# Side-chain swaps in a nanobody against a KTSC domain protein

The target is a KTSC domain-containing protein from Bacillaceae.

Target sequence: MAFDKEEKINENAAVLNEKIIYDGLEMKVIAVYNNSVAAEFLEFPVKGREADFPYSRTAVNHKNYKRTHEILEETN

Starting nanobody, numbered sequentially along the chain: EVQLVESGGGLVQPGRSLTLSCAASGFSSSMLTVGWYRQAPGKQRELVAAIVVDITEYADSVKGRFTISRDNAKNSIYLQMNSLRPEDTALYYCAATFDGIPRAYWGQGTQVTVSS

Computed backbone of the complex, before any changes:
């Protein structure tokens, strides 16, 4: 059951169509939810890790991916 | 310690139905992406069906015949297989990802054999 009572924007949540990094892998956000995104791998199958990532699309909690600008800021 | 256990496979005649179940246990976080794969002898493992939050996907070869569902309260994943054909013969695996764990877990599989 979706929570429809609080529409609080997570300042660190990625937005639709944004490129994100999940476990070192590039993905594109295809849907945004309160606690997670659904995202699609930019390269699929994930060569060498096919059993780890059997689905081209997966849900990822906002805490478990990095937005591309966050990675650039952290390395700079 | 995560375990996925499939059940419901068997030998059936063409045109019949089976329901596969996958029970998940041994985890402390939520199941995120769930689905079913199958592998026939001599073939590569292929996706049958998946649920990503509210997005459901099916292989073209099973659309209209198979239905994936999940019951979050029971931590279970189901595959309803109708109008079975000999080419559906395979070892069927469930696979699921969990919040905070960047890899899928796989069951050991349940055999479905469709033969006259």
């Amino acid at each position: 059951m979706a929570f429809d009572k609080e529409e609080k924007i997570n300042e660190n949540a990625a937005v639709l169509n944004e490129k994100i990094i999940y476990d070192g892998l590039e993905m594109k956000v295809i849907a945004v939810y309160n606690n997670s995104v659904a995202a699609e791998f930019l390269e699929f199958p994930v060569k060498g890790r096919e059993a780890d990532f059997p689905y081209s699309r997966t849900a990822v909690n906002h805490k478990n991916y990095k937005r591309t600008h966050e990675i650039l800021e952290e390395t700079n | 310690e995560v375990q996925l256990v499939e059940s419901g496979g068997g030998l059936v005649q063409p045109g019949r139905s089976l329901t596969l179940s996958c029970a998940a246990s041994g985890f402390s976080s939520s199941m995120l992406t769930v689905g079913w794969y199958r592998q026939a002898p001599g073939k590569q493992r292929e996706l049958v069906a998946a649920i990503v939050v509210d997005i459901t996907e099916y292989a073209d070869s099973v659309k209209g015949r198979f239905t994936i569902s999940r019951d979050n309260a029971k931590n279970s994943i189901y595959l309803q297989m109708n109008s079975l054909r000999p080419e559906d013969t395979a070892l069927y695996y469930c696979a699921a990802t969990f919040d905070g764990i960047p890899r899928a877990y796989w069951g050991q599989g349940t055999q479905v054999t469709v033969s006259s």

All structures and changes in binding described here are computed, and none has been checked by experiment.

1. What happens if we change the nanobody's proline 102 to histidine and alanine 104 to lysine, both in CDR3? Computed binding goes down sharply. Pro102 rested against target Asp23, while Ala104 touched target Pro54 and shared a backbone hydrogen bond with target Asp52. The mutant cannot be placed reliably, so crowding by the larger side chains is only a guess.

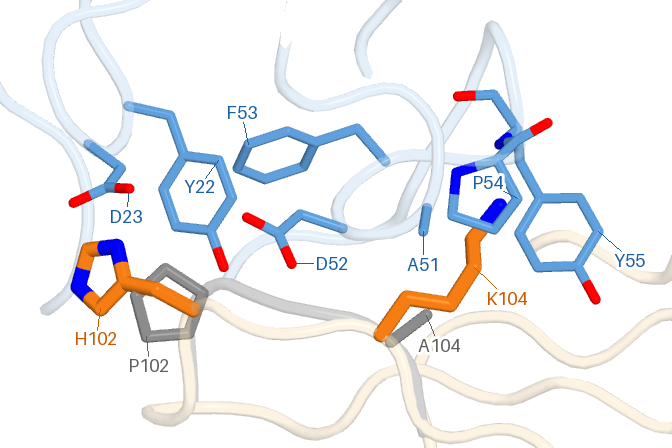
Proline 102 to histidine and alanine 104 to lysine are overlaid on the earlier pose, with old side chains gray, new ones orange, and target residues, including Asp23, Asp52 and Pro54, blue. Dashes in these pictures mark polar contacts in a single prediction; only those that persist from model to model count as bonds in the text.

2. How about reversing a CDR3 charge, aspartate 99 to arginine? Computed binding goes down. Asp99 hydrogen-bonded to target Asn61 and Asn64. Arginine's side chain cannot accept such bonds, a plausible cause, although the mutant's placement is uncertain.

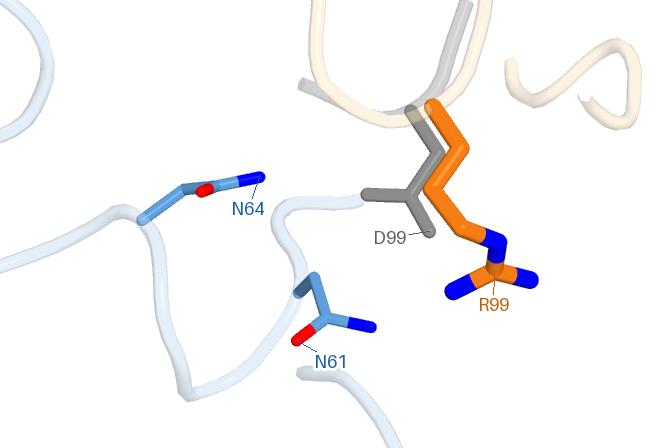
Aspartate 99 to arginine is shown beside target Asn61 and Asn64.

3. What do you expect from threonine 33 to tryptophan with glycine 35 to methionine, in CDR1? This pair sends computed binding far down. Thr33 hydrogen-bonded to target Thr58 and the backbone of target Ala59, and the Gly35 backbone bonded to target Tyr55. There may be too little room here, but no dependable structure shows it.

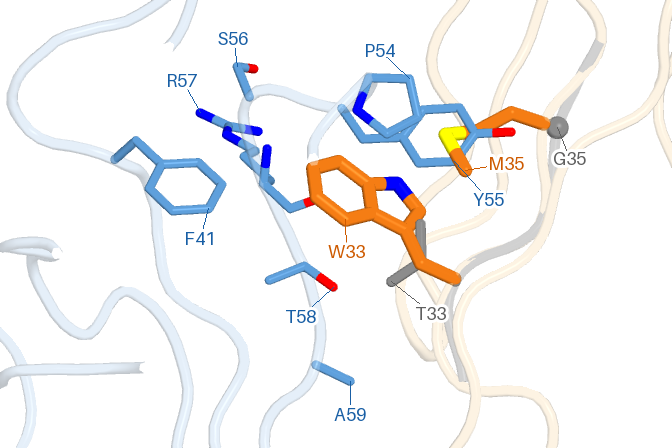
Threonine 33 to tryptophan and glycine 35 to methionine are overlaid on the earlier pose near target Tyr55, Thr58 and Ala59.

4. And glycine 35 to lysine, paired with aspartate 54 to asparagine in CDR2? Again computed binding goes down steeply. Gly35 bonded to target Tyr55, and Asp54 to target Tyr33. The new contacts cannot be read with confidence, though both mutants that enlarge position 35 fare badly.

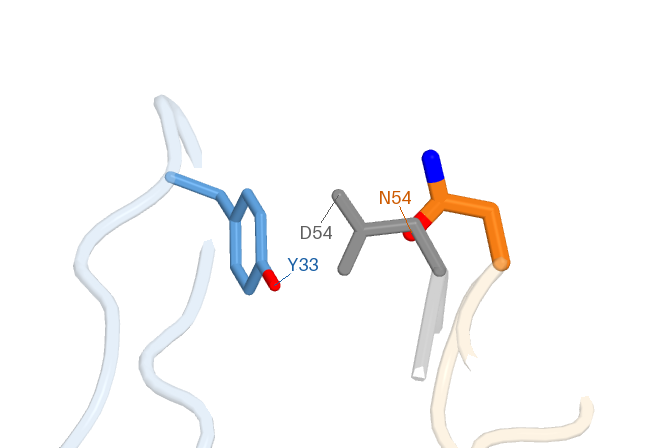
Aspartate 54 to asparagine is overlaid on the earlier pose beside target Tyr33.

5. How does CDR3 respond to proline 102 to tyrosine with alanine 104 to valine? Computed binding goes down. Whether the old contacts with target Asp23, Asp52 and Pro54 survive is unclear, because no trustworthy arrangement emerges. Losing the rigid proline may loosen the loop, but neither swap is tested alone.

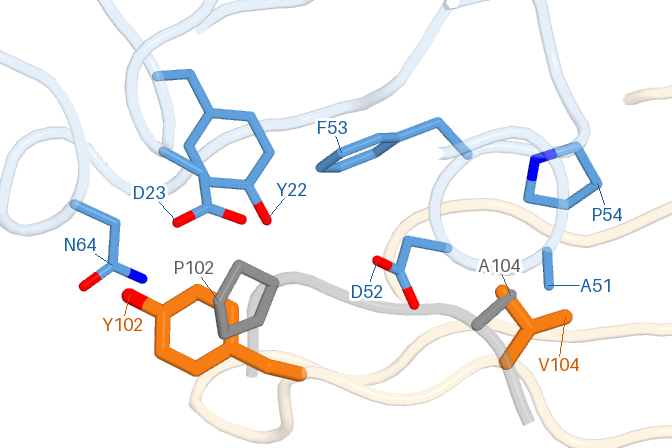
Proline 102 to tyrosine and alanine 104 to valine appear near target Asp23, Asp52 and Pro54.

6. What does glycine 100 to arginine do in the same loop? It takes computed binding down. Both residues only graze target Asn64, and the nanobody's Val52 even gains a contact with target Ala59, so the contacts leave this loss unexplained.

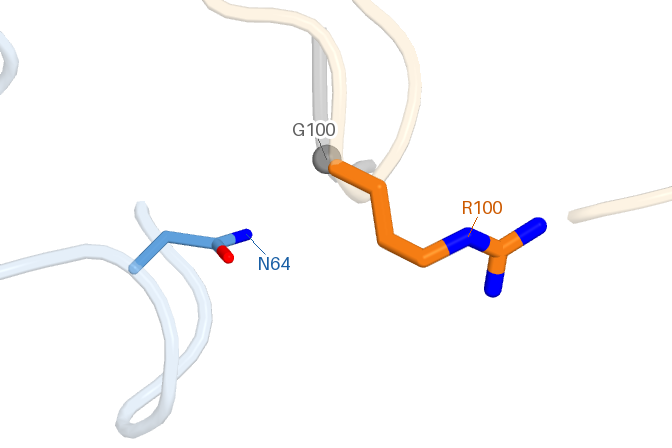
Glycine 100 to arginine is shown near target Asn64.

7. What if we shorten a CDR2 side chain by one carbon, glutamate 57 to aspartate? Computed binding goes up sharply, and this mutant replaces the start as the running best. Glu57 formed a salt bridge with target Arg57, whereas Asp57 lies against target Tyr55 and hydrogen-bonds to it. Val52 gains contacts with target Tyr55 and Ala59, and the Pro102 backbone bonds to target Arg49. In exchange, Thr33 no longer leans on target Tyr55, Gly35 loses its bond to that tyrosine, and Tyr37 loses its bond to the backbone of target Pro54. The shorter acid seems to allow a better fit around the tyrosine.

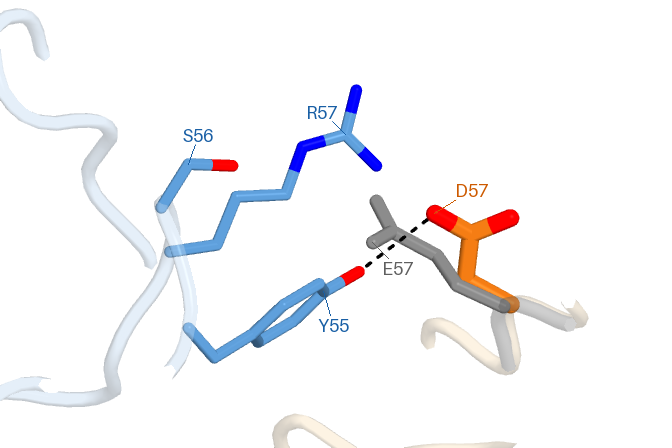
Glutamate 57 to aspartate is shown with target Tyr55, Ser56 and Arg57.

8. With Asp57 carried forward, what comes of valine 53 to aspartate and alanine 104 to aspartate? Computed binding goes a long way down. Val53 in CDR2 lay against target Tyr33, and Ala104 against target Pro54. Putting charges beside these rings may be costly, but the mutant yields no reliable complex to inspect.

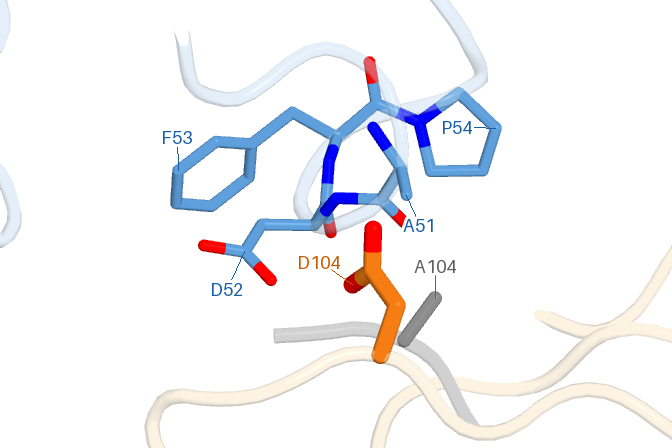
Alanine 104 to aspartate is overlaid on the earlier pose near target Asp52 and Pro54.

9. Does one extra carbon, valine 53 to isoleucine, matter? Computed binding stays about level. Ile53 keeps the contact with target Tyr33 and also reaches target Ala59. The larger hydrophobic group appears to fit without adding much, and the running best keeps valine.

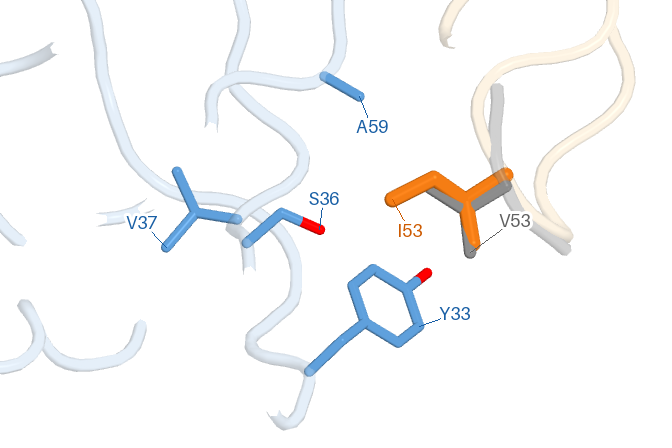
Valine 53 to isoleucine is shown near target Tyr33 and Ala59.

10. Where do threonine 33 to asparagine and, in CDR3, arginine 103 to leucine take us? Computed binding goes down heavily. Asn33 trades threonine's bonds to target Thr58 and Ala59 for one to the backbone of target Arg57 and a contact with target Tyr55. Leu103 still touches target Asp52 and adds target Phe53, but lacks arginine's complementary charge. The nanobody also shifts, and its Leu47 and Val52 lose contacts. Either swap could be responsible.

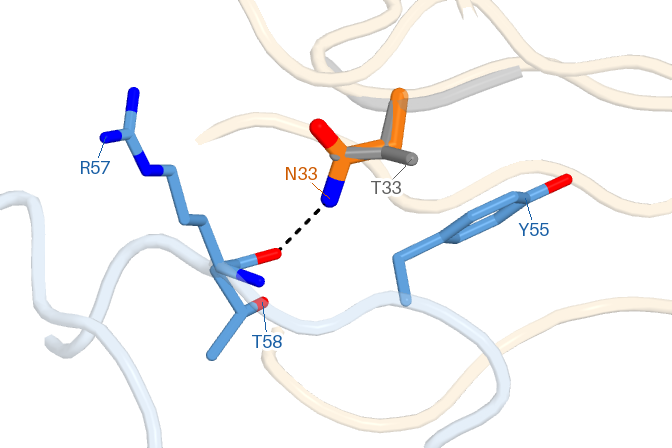
Threonine 33 to asparagine appears near target Tyr55, Arg57 and Thr58, with the old binder overlaid on the new pose.

11. What about isoleucine 55 to tryptophan in CDR2? Down goes computed binding, by a wide margin. Ile55 touched target Ile30, and Trp55 extends this to target Ala31 and Ala38. However, Asp57 loses its bond to target Tyr55, Val52 leaves target Tyr55 and Ala59, and the contacts surrendered in mutant 7 return. The bulky ring apparently undoes that rearrangement.

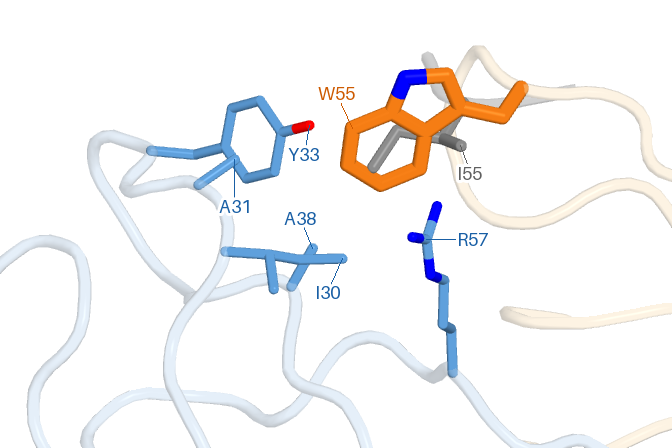
Isoleucine 55 to tryptophan is shown near target Ile30, Ala31 and Ala38.

12. How do threonine 33 to aspartate and, in CDR2, alanine 50 to glutamine fare? Computed binding goes down. Asp33 preserves the bonds to target Thr58 and Ala59, and Gln50 touches target Tyr55 as alanine did. Although other contacts form around that tyrosine, it loses Val52 and the bond from Asp57, which may explain the decline.

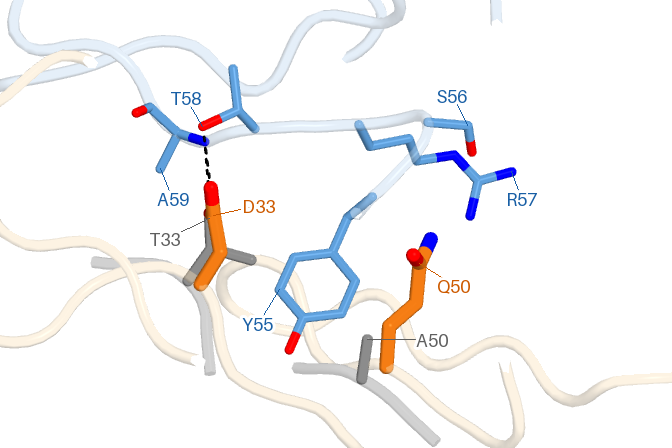
Threonine 33 to aspartate and alanine 50 to glutamine appear near target Tyr55, Thr58 and Ala59.

13. What would you predict for isoleucine 55 to phenylalanine? Computed binding goes down, though less than with tryptophan. Phe55 likewise reaches beyond target Ile30 to target Ala31 and Ala38, with the same losses at Val52 and Asp57. Extra local contact seems a poor trade for disturbing those neighbors.

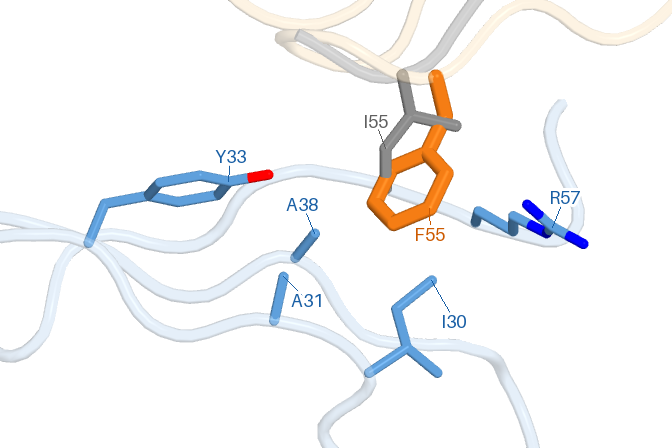
Isoleucine 55 to phenylalanine is shown near target Ile30, Ala31 and Ala38.

14. What follows from threonine 33 to leucine with alanine 104 to glutamate? Computed binding goes down sharply. Leucine lacks the hydroxyl that Thr33 offered near target Thr58, and glutamate adds negative charge where Ala104 met target Asp52. Both explanations are tentative, since the mutant's position on the target is unresolved.

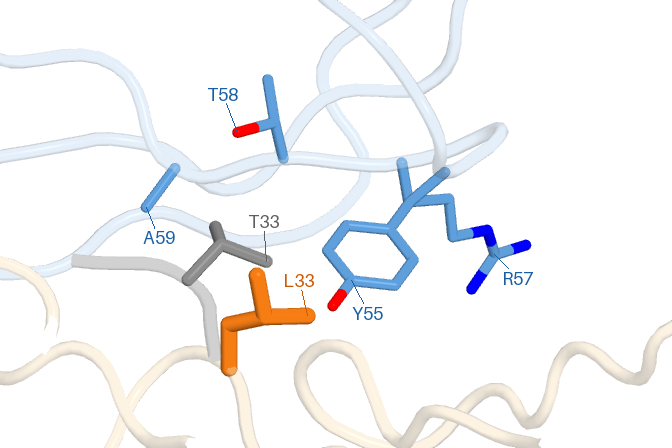
Threonine 33 to leucine is shown near target Thr58 and Ala59.

15. How does glycine 100 to arginine behave now that Asp57 is present? This time computed binding holds roughly steady. Arginine, like glycine, only brushes target Asn64, while Leu32 leaves target Ala59 and Asp99 loses its bond to target Asn61. These contacts do not explain the difference from mutant 6, and the swap is not kept.

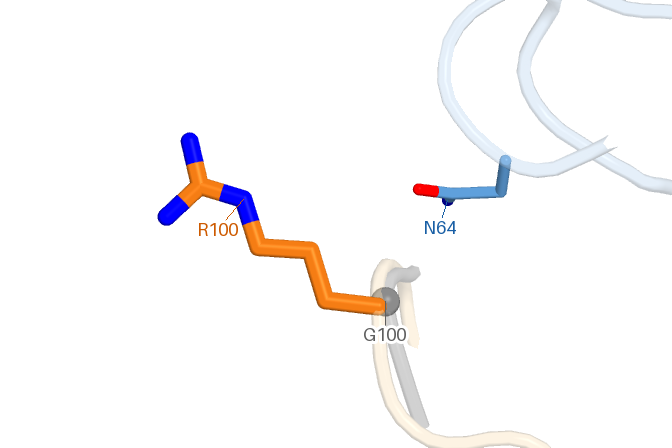
Glycine 100 to arginine appears beside target Asn64.

16. What happens with valine 53 to glutamate and alanine 104 to phenylalanine? Together they bring computed binding down. Glu53 still touches target Tyr33, adding a contact with target Ala59 and a bond to target Ser36. Phe104 retains alanine's contacts with target Asp52 and Pro54. Asp99 no longer rests against target Asn61, but the contacts offer no clear cause.

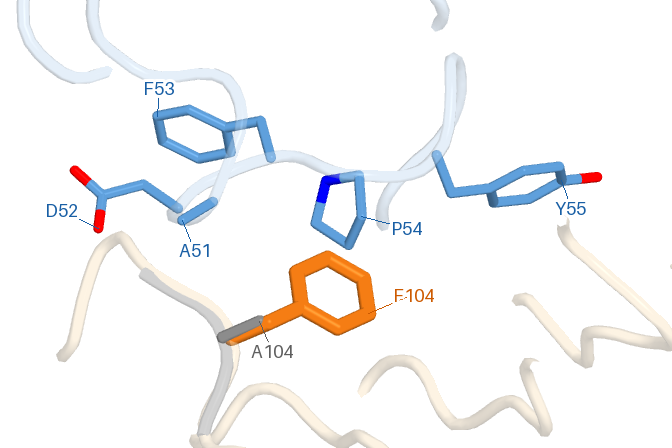
Alanine 104 to phenylalanine is shown near target Asp52 and Pro54.

17. And alanine 50 to proline with aspartate 99 to asparagine? Computed binding goes far down. Position 50 still touches target Tyr55, while Asn99 keeps the bond to target Asn64 and loses the one to target Asn61. That seems little for so large a drop, so the lost charge or backbone strain from proline may contribute.

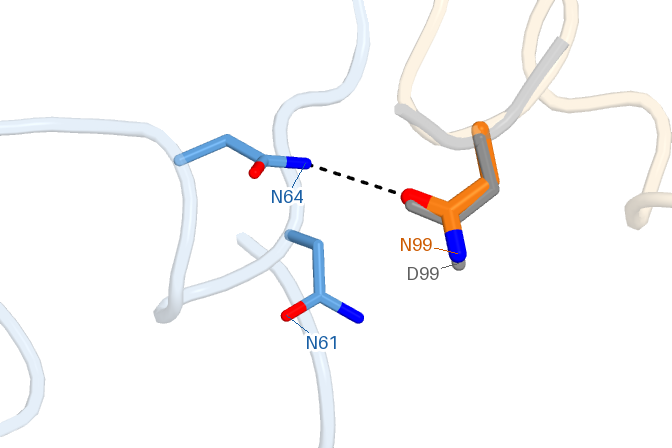
Aspartate 99 to asparagine is shown beside target Asn61 and Asn64.

18. What if valine 53 to isoleucine comes with threonine 97 to glutamate in CDR3? Computed binding goes up, and both swaps join the running best. Thr97 scarcely reached target Thr58, but the longer Glu97 hydrogen-bonds to it. Ile53 again adds target Ala59, while Asp99 loses its bond to target Asn64. Since Ile53 alone made little difference, Glu97 probably supplies the gain, by itself or in concert with it.

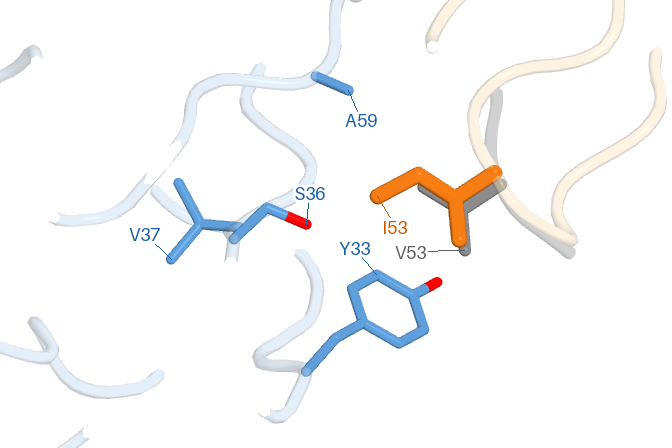
Valine 53 to isoleucine appears near target Tyr33 and Ala59.

19. What do you expect from serine 28 to threonine in CDR1 with alanine 104 to asparagine? Up goes computed binding, making this mutant the running best. Neither residue at position 28 has a lasting target contact. Asn104 keeps alanine's contacts and adds a hydrogen bond to the backbone of target Asp52, while Glu97 now bonds to target Tyr22 and settles against target Thr58. The neutral amide is a plausible cause, but the swaps are not tested separately.

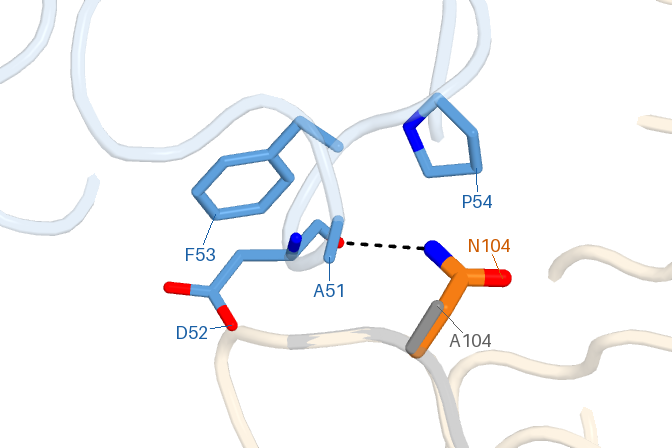
Alanine 104 to asparagine is shown near target Asp52 and Pro54.

The best design overall is mutant 19, which carries Thr28, Ile53, Asp57, Glu97 and Asn104. Its interface is confidently modeled, and its computed binding is far above that of the start.

Final sequence: EVQLVESGGGLVQPGRSLTLSCAASGFTSSMLTVGWYRQAPGKQRELVAAIVIDITDYADSVKGRFTISRDNAKNSIYLQMNSLRPEDTALYYCAAEFDGIPRNYWGQGTQVTVSS

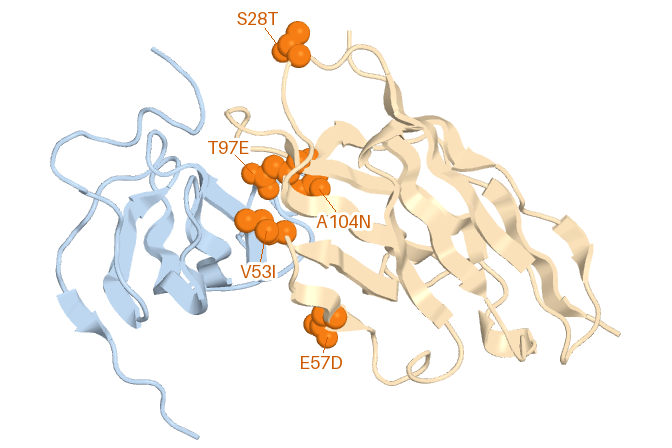
The final complex is shown with the target pale blue, the nanobody pale orange, and side chains that differ from the start as orange spheres.

So what does this target want from a binder? The predictions favor, above all, a short acid at nanobody position 57 that bonds to target Tyr55, with Leu47, Ala50 and Val52 gathered around the same ring. They favor aliphatic side chains nearby, valine or isoleucine at 53 against target Tyr33 and isoleucine at 55 against target Ile30. They also favor polar groups of suitable reach: Thr33 and Glu97 for target Thr58, Asp54 for target Tyr33, Asp99 for target Asn61, and probably Asn104 for the backbone of target Asp52. Pro102, Arg103 and the framework's Tyr37 and Trp106 complete the contact with the target loop spanning Arg49 to Pro54.

The predictions disfavor large aromatic rings at nanobody position 55 and arginine at 99. Less certainly, because the swaps come in pairs, they disfavor replacing Thr33, Ala50 or Pro102, enlarging Gly35, placing an acid at 53, or giving 104 a charged or larger hydrophobic side chain. Added contacts do not raise computed binding in any mutant here that loses the bond between Asp57 and target Tyr55.